# Nanobody design against an acylphosphatase

The target is an acylphosphatase from Alphaproteobacteria.

Target sequence: MISDITTFSIEVKGRVQGVGYRAWVEKTAKNFDLVGWVMNCEDKSVRIKISGKKKNIKMFLIECYKGPIFSNVQDVKANETSFKKFKGFEIRF

Starting nanobody, numbered sequentially along the chain: QVQLQESGGGLVQAGGSLRLSCAVSGITEPVGLVYWYRQAPGKQRELVAIILGEFLNKYADSAKGRFTISRDNTKNTVYLQMDNLKPEDTAVYYCNAYLEKTYYWGQGTQVTVSS

The predicted pose of the binder on its target:
């Protein structure tokens, strides 16, 4: 039950900057009881670090591939890392 | 135009195995998000398995430990390996791909497991 708390590092590629993606990620993470951060990267990708129940992270990843209505997600890459604690979810600049 | 074609269904005795294929055509890049569903007569369609990219697979409880979803991006094909089949696995199996805000469905392939 509680033993499946973990952390994922995620990279999202496509038309994902300037389309409300980071705000959508924050809302979606909150809906799945996940904490961490999201930021735009210089290579036009979006990077996310997320912690919570692995079951919820998997559902979150599927949603990241769908994205908000004006985005066009081409690829999502994700890998599990060692657990990292976060106080909430933040958008980093 | 995106099209999905399932194959690999058929009649098999309980305890047997089948591998279903979902070939995706009309795309320039491998489709990232693919689902397998099944629908038994008189029942609602139910999720069986999900594959996202090369890093995530998820299974319904009824499929865990017996079914394996995988992909071959050189053929733009997603597979469902079904082992230790049971009569309750009898259903039409559908693949479903998500691409550019649209869901695409195949026509389905019949799996029949006799006792």
């Amino acid at each position: 039950m509680i033993s499946d708390i973990t952390t994922f590092s995620i990279e999202v590629k496509g038309r994902v900057q300037g389309v409300g993606y980071r705000a959508w990620v924050e809302k979606t993470a909150k809906n799945f009881d996940l904490v961490g951060w999201v930021m735009n990267c210089e290579d036009k990708s979006v990077r996310i670090k997320i912690s919570g129940k692995k079951k919820n992270i998997k559902m979150f990843l599927i949603e990241c591939y769908k994205g908000p209505i004006f985005s066009n997600v081409q690829d999502v890459k994700a890998n599990e890392t060692s657990f990292k604690k976060f106080k909430g979810f933040e958008i980093r600049f | 135009q995106v099209q999905l074609q399932e194959s690999g269904g058929g009649l098999v005795q309980a305890g047997g195995s089948l591998r279903l294929s979902c070939a995706v055509s009309g795309i320039t890049e491998p489709v990232g998000l693919v689902y397998w569903y099944r629908q038994a007569p008189g029942k609602q369609r139910e999720l069986v398995a999900i594959i996202l990219g090369e890093f995530l697979n998820k299974y319904a409880d009824s499929a865990k430990g017996r079914f394996t979803i995988s992909r071959d991006n050189t053929k733009n094909t997603v597979y469902l390996q079904m082992d230790n089949l049971k009569p309750e696995d009898t259903a039409v199996y559908y693949c479903n791909a998500y691409l550019e805000k649209t869901y695409y469905w195949g026509q389905g392939t019949q799996v029949t497991v006799s006792s």

All structures and binding effects described here are computed, not measured.

## 1. Y98R and E100N

In the binder's CDR3, Y98 rests against target Y65 and K66, while E100 only grazes target N72. What happens when they become arginine and asparagine?

Prediction: Affinity decreases sharply, and the starting design remains the baseline. No reliable pose emerges. Arginine may be unwelcome beside the positive target K66, but the two substitutions cannot be separated.

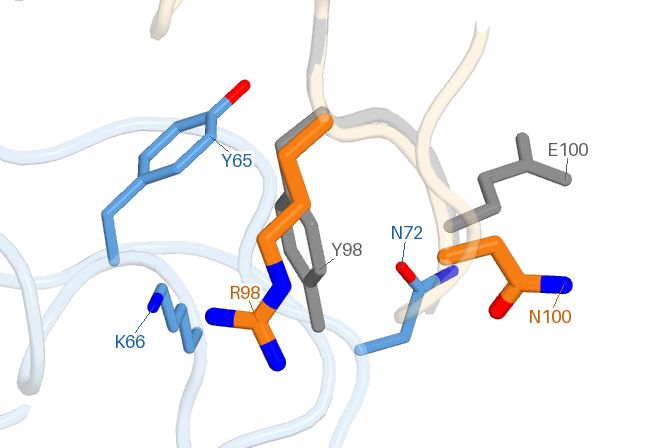
Y98R and E100N overlaid on the baseline pose near target Y65, K66 and N72, with old side chains gray, new ones orange and target residues blue. Here and below, any dashes link polar atoms that lie close in one sampled model; some don't hold up in repeat predictions, and the text doesn't count them.

## 2. F55V

Binder F55, in CDR2, lies against L61 on a target helix and V76 and A78 on a target strand. How does the smaller valine compare?

Prediction: Affinity is essentially unchanged, so the baseline stays. V55 touches target K77 and A78, and binder L56 trades target L61 for I62. The aromatic ring appears dispensable.

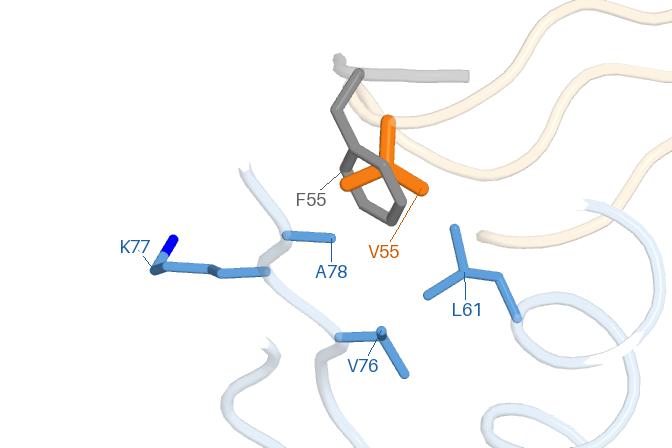
F55V beside target L61, V76, K77 and A78.

## 3. L52F

Binder L52, also in CDR2, meets target L61, I62 and Y65, a hydrophobic patch on the helix. What does phenylalanine do here?

Prediction: This design binds more weakly and is set aside. F52 reaches the same residues, but binder I50 loses target I62, and binder L56 shifts from L61 to I62. The larger ring may disturb its neighbors' packing.

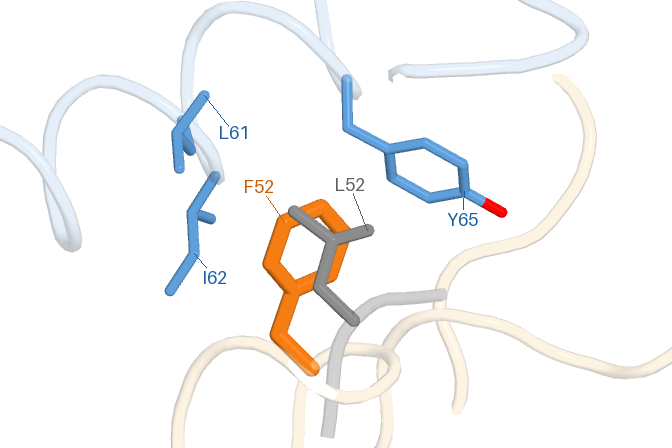
L52F beside target L61, I62 and Y65.

## 4. Y35R

Binder Y35, in CDR1, only brushes target I62 and K66. What is the effect of arginine in its place?

Prediction: The substitution is expected to reduce affinity greatly and is dropped. The model finds no dependable pose. Such light contacts hardly explain this, though the tyrosine may support nearby binder residues, and arginine could also repel target K66.

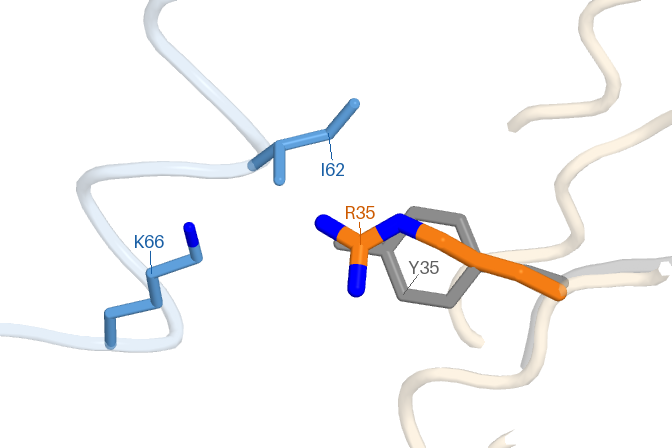
Y35R beside target I62 and K66.

## 5. L52I and L56E

Binder L52 covers target L61, I62 and Y65, and binder L56 leans on target K58 and L61. How do isoleucine and glutamate fare in these CDR2 positions?

Prediction: Affinity decreases steeply, with no trustworthy pose, and the baseline stands. Isoleucine branches closer to the backbone than leucine, and glutamate brings charge to a hydrophobic contact. Either could be responsible.

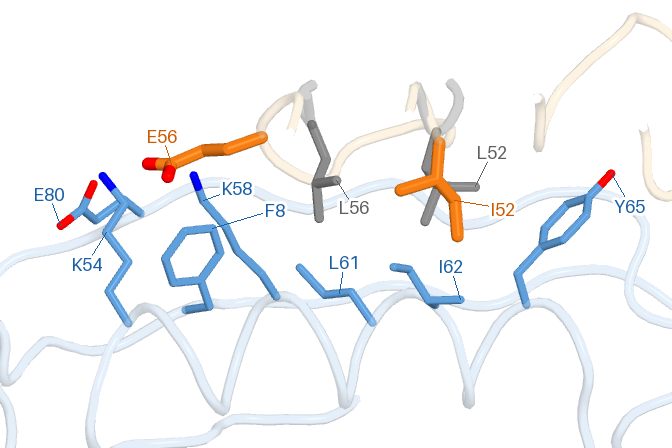
L52I and L56E overlaid on the baseline pose, with target residues including K58, L61, I62 and Y65.

## 6. Y35L

Binder Y35 sits at the edge of target I62 and K66. What if it becomes leucine, which is uncharged and nonaromatic?

Prediction: The design binds more weakly and is not kept. L35 makes no lasting contact with the target. Since arginine and leucine both fall short, charge cannot be the whole explanation, and the tyrosine's ring may help shape the binding surface.

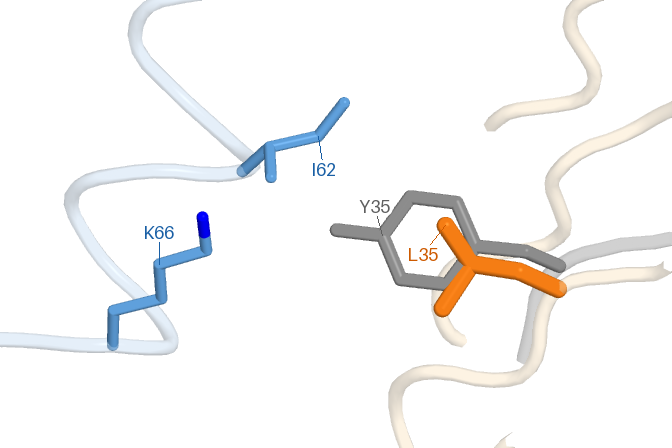
Y35L beside target I62 and K66.

## 7. L52V and F55V

Binder L52 touches target L61, I62 and Y65, while binder F55 touches target L61, V76 and A78. What follows from shortening both to valine?

Prediction: A large decrease in affinity leaves the baseline in place. No convincing pose forms. F55V alone was neutral in design 2, so the cost probably comes from L52V or from trimming both side chains together.

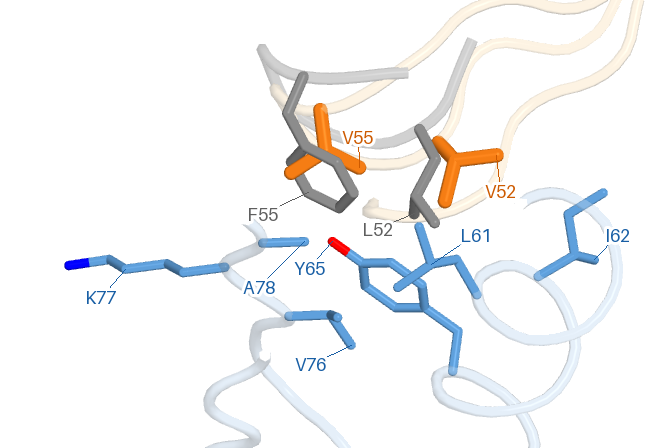
L52V and F55V beside target L61, I62, Y65, V76, K77 and A78.

## 8. G32K

Binder G32, in CDR1, has no side chain and hydrogen-bonds to target Y65 through its backbone. What does adding a lysine do?

Prediction: Affinity increases, and this design becomes the baseline. In place of the backbone bond, K32 lies against target Y65 and forms a salt bridge with D75 on the target strand. Lysine probably suits this spot because its hydrocarbon stem can pack on the ring while its charged tip reaches the aspartate. Elsewhere, binder K58 picks up target M59, and binder L52 loses target L61.

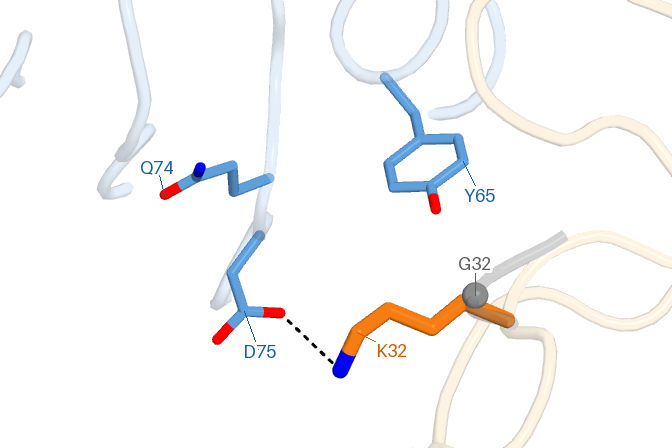
G32K beside target Y65, Q74 and D75.

## 9. L33G

Binder L33, the next residue in CDR1, sits against target I62 and Y65. How does the design respond to glycine there?

Prediction: It binds far more weakly, so the G32K baseline stays. No reliable pose is found. Glycine removes the hydrophobic side chain and frees the backbone, suggesting that L33 anchors CDR1 to the target helix.

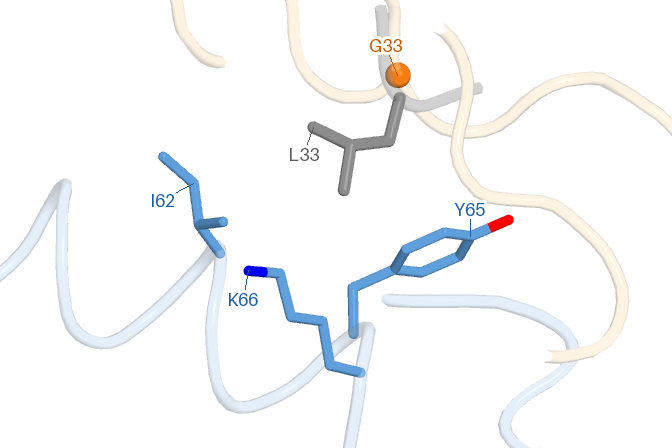
L33G overlaid on the baseline pose near target I62, Y65 and K66.

## 10. F55N

In the current baseline, binder F55 contacts target L61, V76, K77 and A78. What changes with a small, polar asparagine?

Prediction: Affinity holds about level, and the substitution is not adopted. N55 has no persistent target contact, and binder L56 loses target K58. As with valine, position 55 seems to contribute less than its contacts suggest.

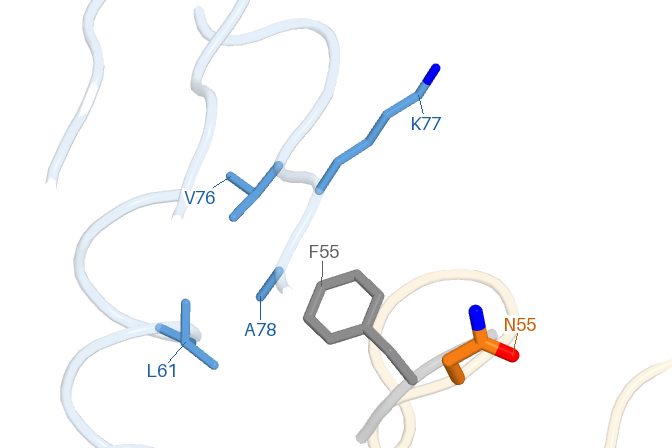
F55N beside target L61, V76, K77 and A78.

## 11. F55V and K58D

Binder F55 spans target L61, V76, K77 and A78, and binder K58, also in CDR2, touches target M59. What do valine and aspartate do together?

Prediction: The pair is expected to enhance affinity and joins G32K in the new baseline. V55 touches only target L61, while binder D58 forms a salt bridge with target K58. Binder K32 adds a hydrogen bond to the backbone of target Q74. Meanwhile, binder L56 loses target L61, and binder N57 loses its backbone bond to target K58.

Replacing a like charge with an opposite one is a plausible explanation, especially as F55V was neutral on the starting design. K58D is never tested alone, however, so the gain belongs to the pair.

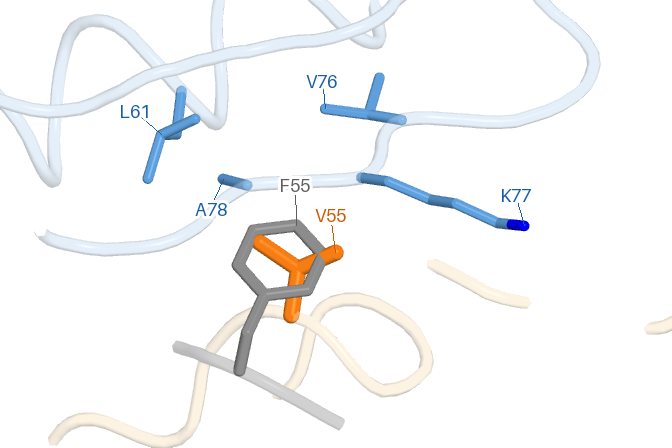
F55V beside target L61, V76, K77 and A78.

## 12. V34A and Y98F

Binder V34, in CDR1, has no regular target contact, while binder Y98 rests on target Y65 and K66. What comes of trimming the valine to alanine and removing the tyrosine's hydroxyl?

Prediction: Affinity shows little change, and the baseline is retained. A34 stays off the target and F98 keeps both contacts, suggesting that the ring matters more than the hydroxyl. Binder L33 gains target K66 and binder L52 regains target L61, while binder K101 loses target I69.

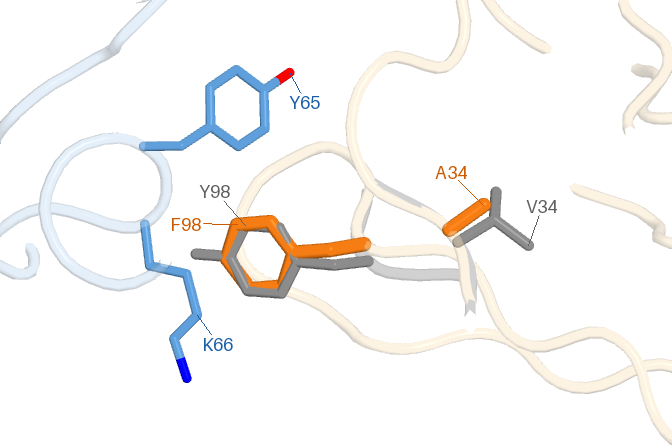
V34A and Y98F, with target Y65 and K66.

## 13. L52V

Binder L52 now touches only target Y65. How does valine perform as the sole substitution?

Prediction: Affinity decreases, so leucine stays. V52 contacts target I62 and Y65, and binder L33 and V55 gain target K66 and V76, respectively. But binder K32 loses its links to target Q74 and D75, and binder L56 loses target I62. With both a larger and a smaller residue faring worse, leucine's shape may be what seats the surrounding interface.

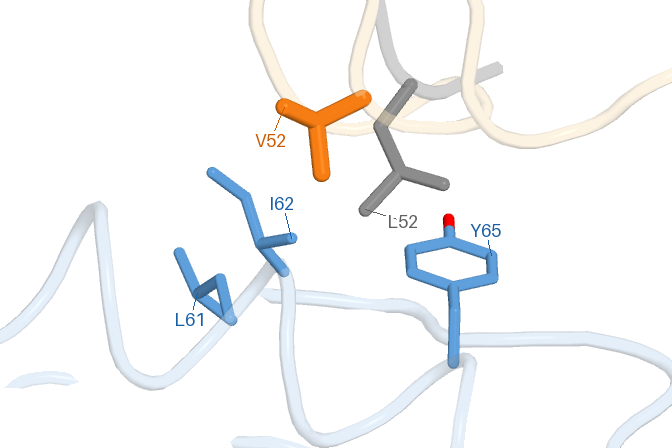
L52V beside target L61, I62 and Y65.

## 14. L33F and L52V

Binder L33 meets target I62 and Y65, and binder L52 shares that Y65. What results from enlarging the first to phenylalanine and shrinking the second to valine?

Prediction: The design binds much more weakly and is discarded. It has no dependable pose. The loss exceeds that of L52V alone, so F33 probably adds a problem, perhaps by crowding the target helix.

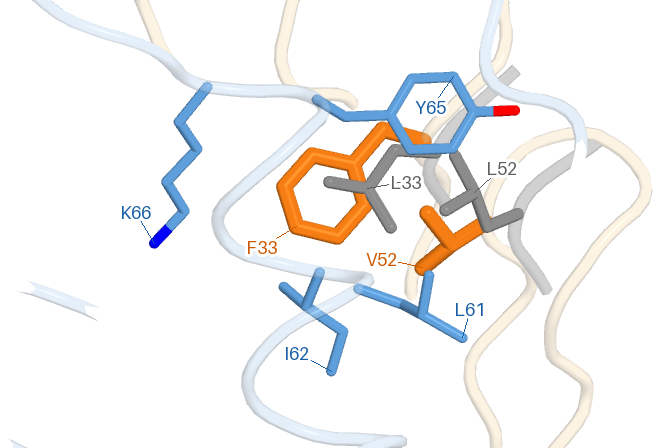
L33F and L52V beside target L61, I62, Y65 and K66.

## 15. I50Y and L52W

In CDR2, binder I50 touches target I62, and binder L52 touches target Y65. How do two large aromatic residues compare?

Prediction: These substitutions are expected to reduce affinity substantially, and neither is kept. Y50 still meets target I62, and W52 reaches target L61, Y65 and V76. The contacts do not explain the loss, although the added bulk may strain the fit.

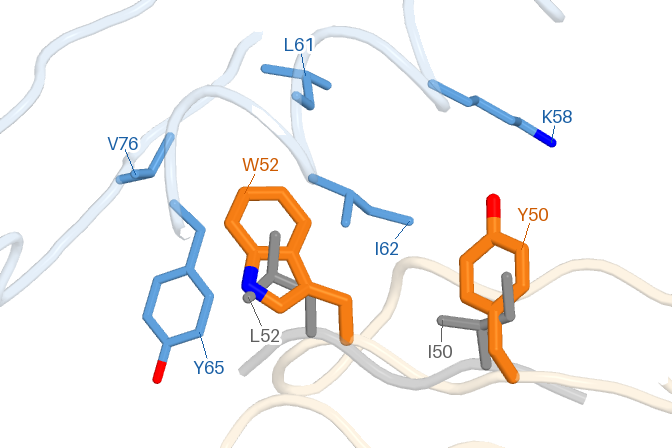
I50Y and L52W beside target K58, L61, I62, Y65 and V76.

## 16. L33N and L52F

Binder L33 lies on target I62 and Y65, with binder L52 also against Y65. What happens with asparagine at 33 and phenylalanine at 52?

Prediction: Affinity decreases severely, no credible pose appears, and the baseline holds. L52F was already unfavorable in design 3, and a polar asparagine probably covers the hydrophobic patch poorly. Their separate shares here are unknown.

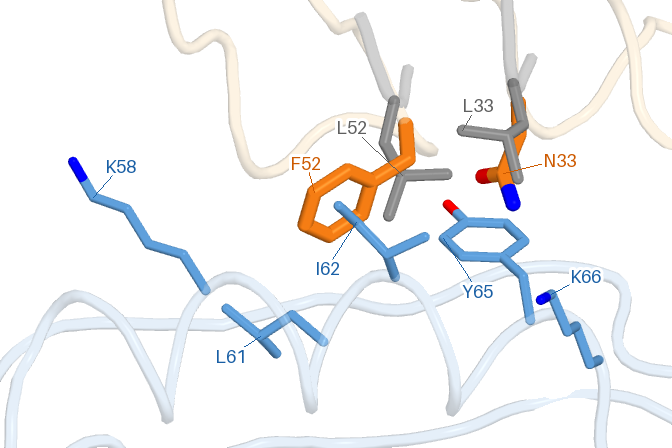
L33N and L52F beside target K58, L61, I62, Y65 and K66.

## 17. Y98F and T102R

In CDR3, binder Y98 contacts target Y65 and K66, whereas T102 has no stable target contact. What do phenylalanine and arginine change?

Prediction: The design binds about as tightly as the baseline, which stays. F98 again preserves the ring's contacts, and binder L33 gains target K66. R102 finds no steady partner, which may be why its charge is tolerated.

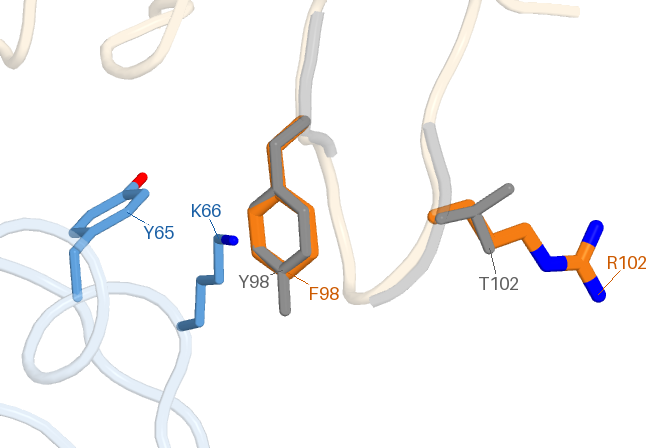
Y98F and T102R, with target Y65 and K66.

## 18. N57I and Y103H

Binder N57, in CDR2, no longer contacts the target consistently, while binder Y103, in CDR3, hydrogen-bonds to target K66. What is the effect of isoleucine and histidine, respectively?

Prediction: Affinity stays much the same, and the baseline is unchanged. I57 makes no lasting contact, and H103 keeps the bond to target K66. Either polar ring appears able to serve as the lysine's partner.

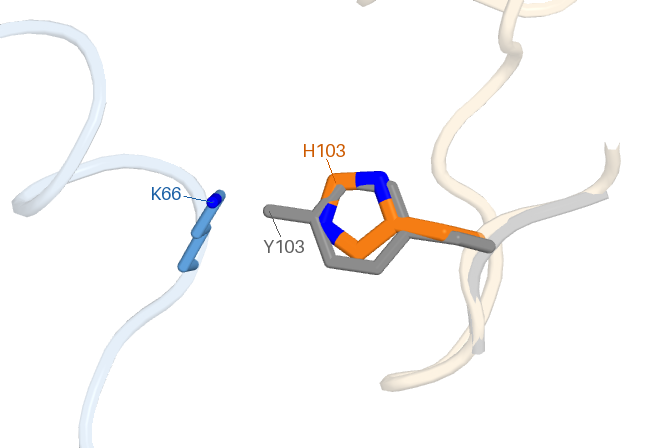
Y103H beside target K66.

## The final design

The best overall is design 11, carrying G32K, F55V and K58D. It is predicted to bind far more tightly than the starting nanobody, and its interface is modelled with confidence.

Final sequence: QVQLQESGGGLVQAGGSLRLSCAVSGITEPVKLVYWYRQAPGKQRELVAIILGEVLNDYADSAKGRFTISRDNTKNTVYLQMDNLKPEDTAVYYCNAYLEKTYYWGQGTQVTVSS

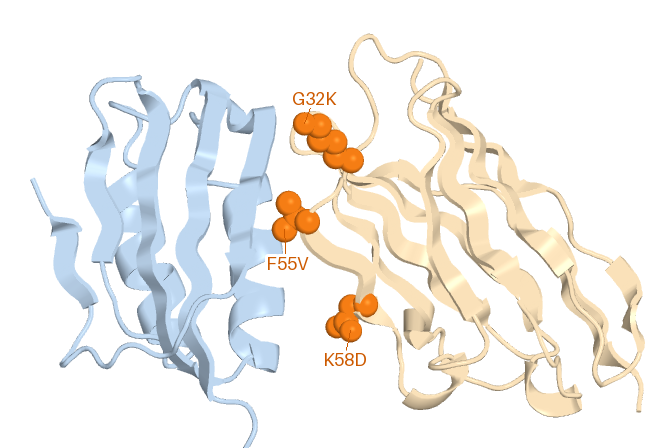
The final complex, with the target pale blue, the binder pale orange and the side chains that differ from the start as orange spheres.

## What this target wants from a binder

The predictions favor aliphatic side chains against the target helix bearing L61, I62 and Y65. Binder L33 and L52 appear central, with I50 and L56 alongside. Every design that replaces either central leucine is predicted to bind more weakly.

Around this patch, they favor complementary charges: lysine at binder 32 for target D75 and, with less direct evidence, aspartate at binder 58 for target K58. In CDR3, they support an aromatic ring at 98 against target Y65 and K66, and a hydrogen-bonding partner for that lysine at 103. Binder K101 bonds to the target backbone at K66, P68 and S71, but its importance is untested.

Binder position 55 accepts smaller or polar residues, and 34, 57 and 102 tolerate the paired substitutions tried. The predictions argue against replacing binder Y35 despite its light contact, changing the size of L33 or L52, or introducing bulky rings at 50 and 52 together. Arginine at 98 and glutamate at 56 also warrant caution, though each is tested only in a pair.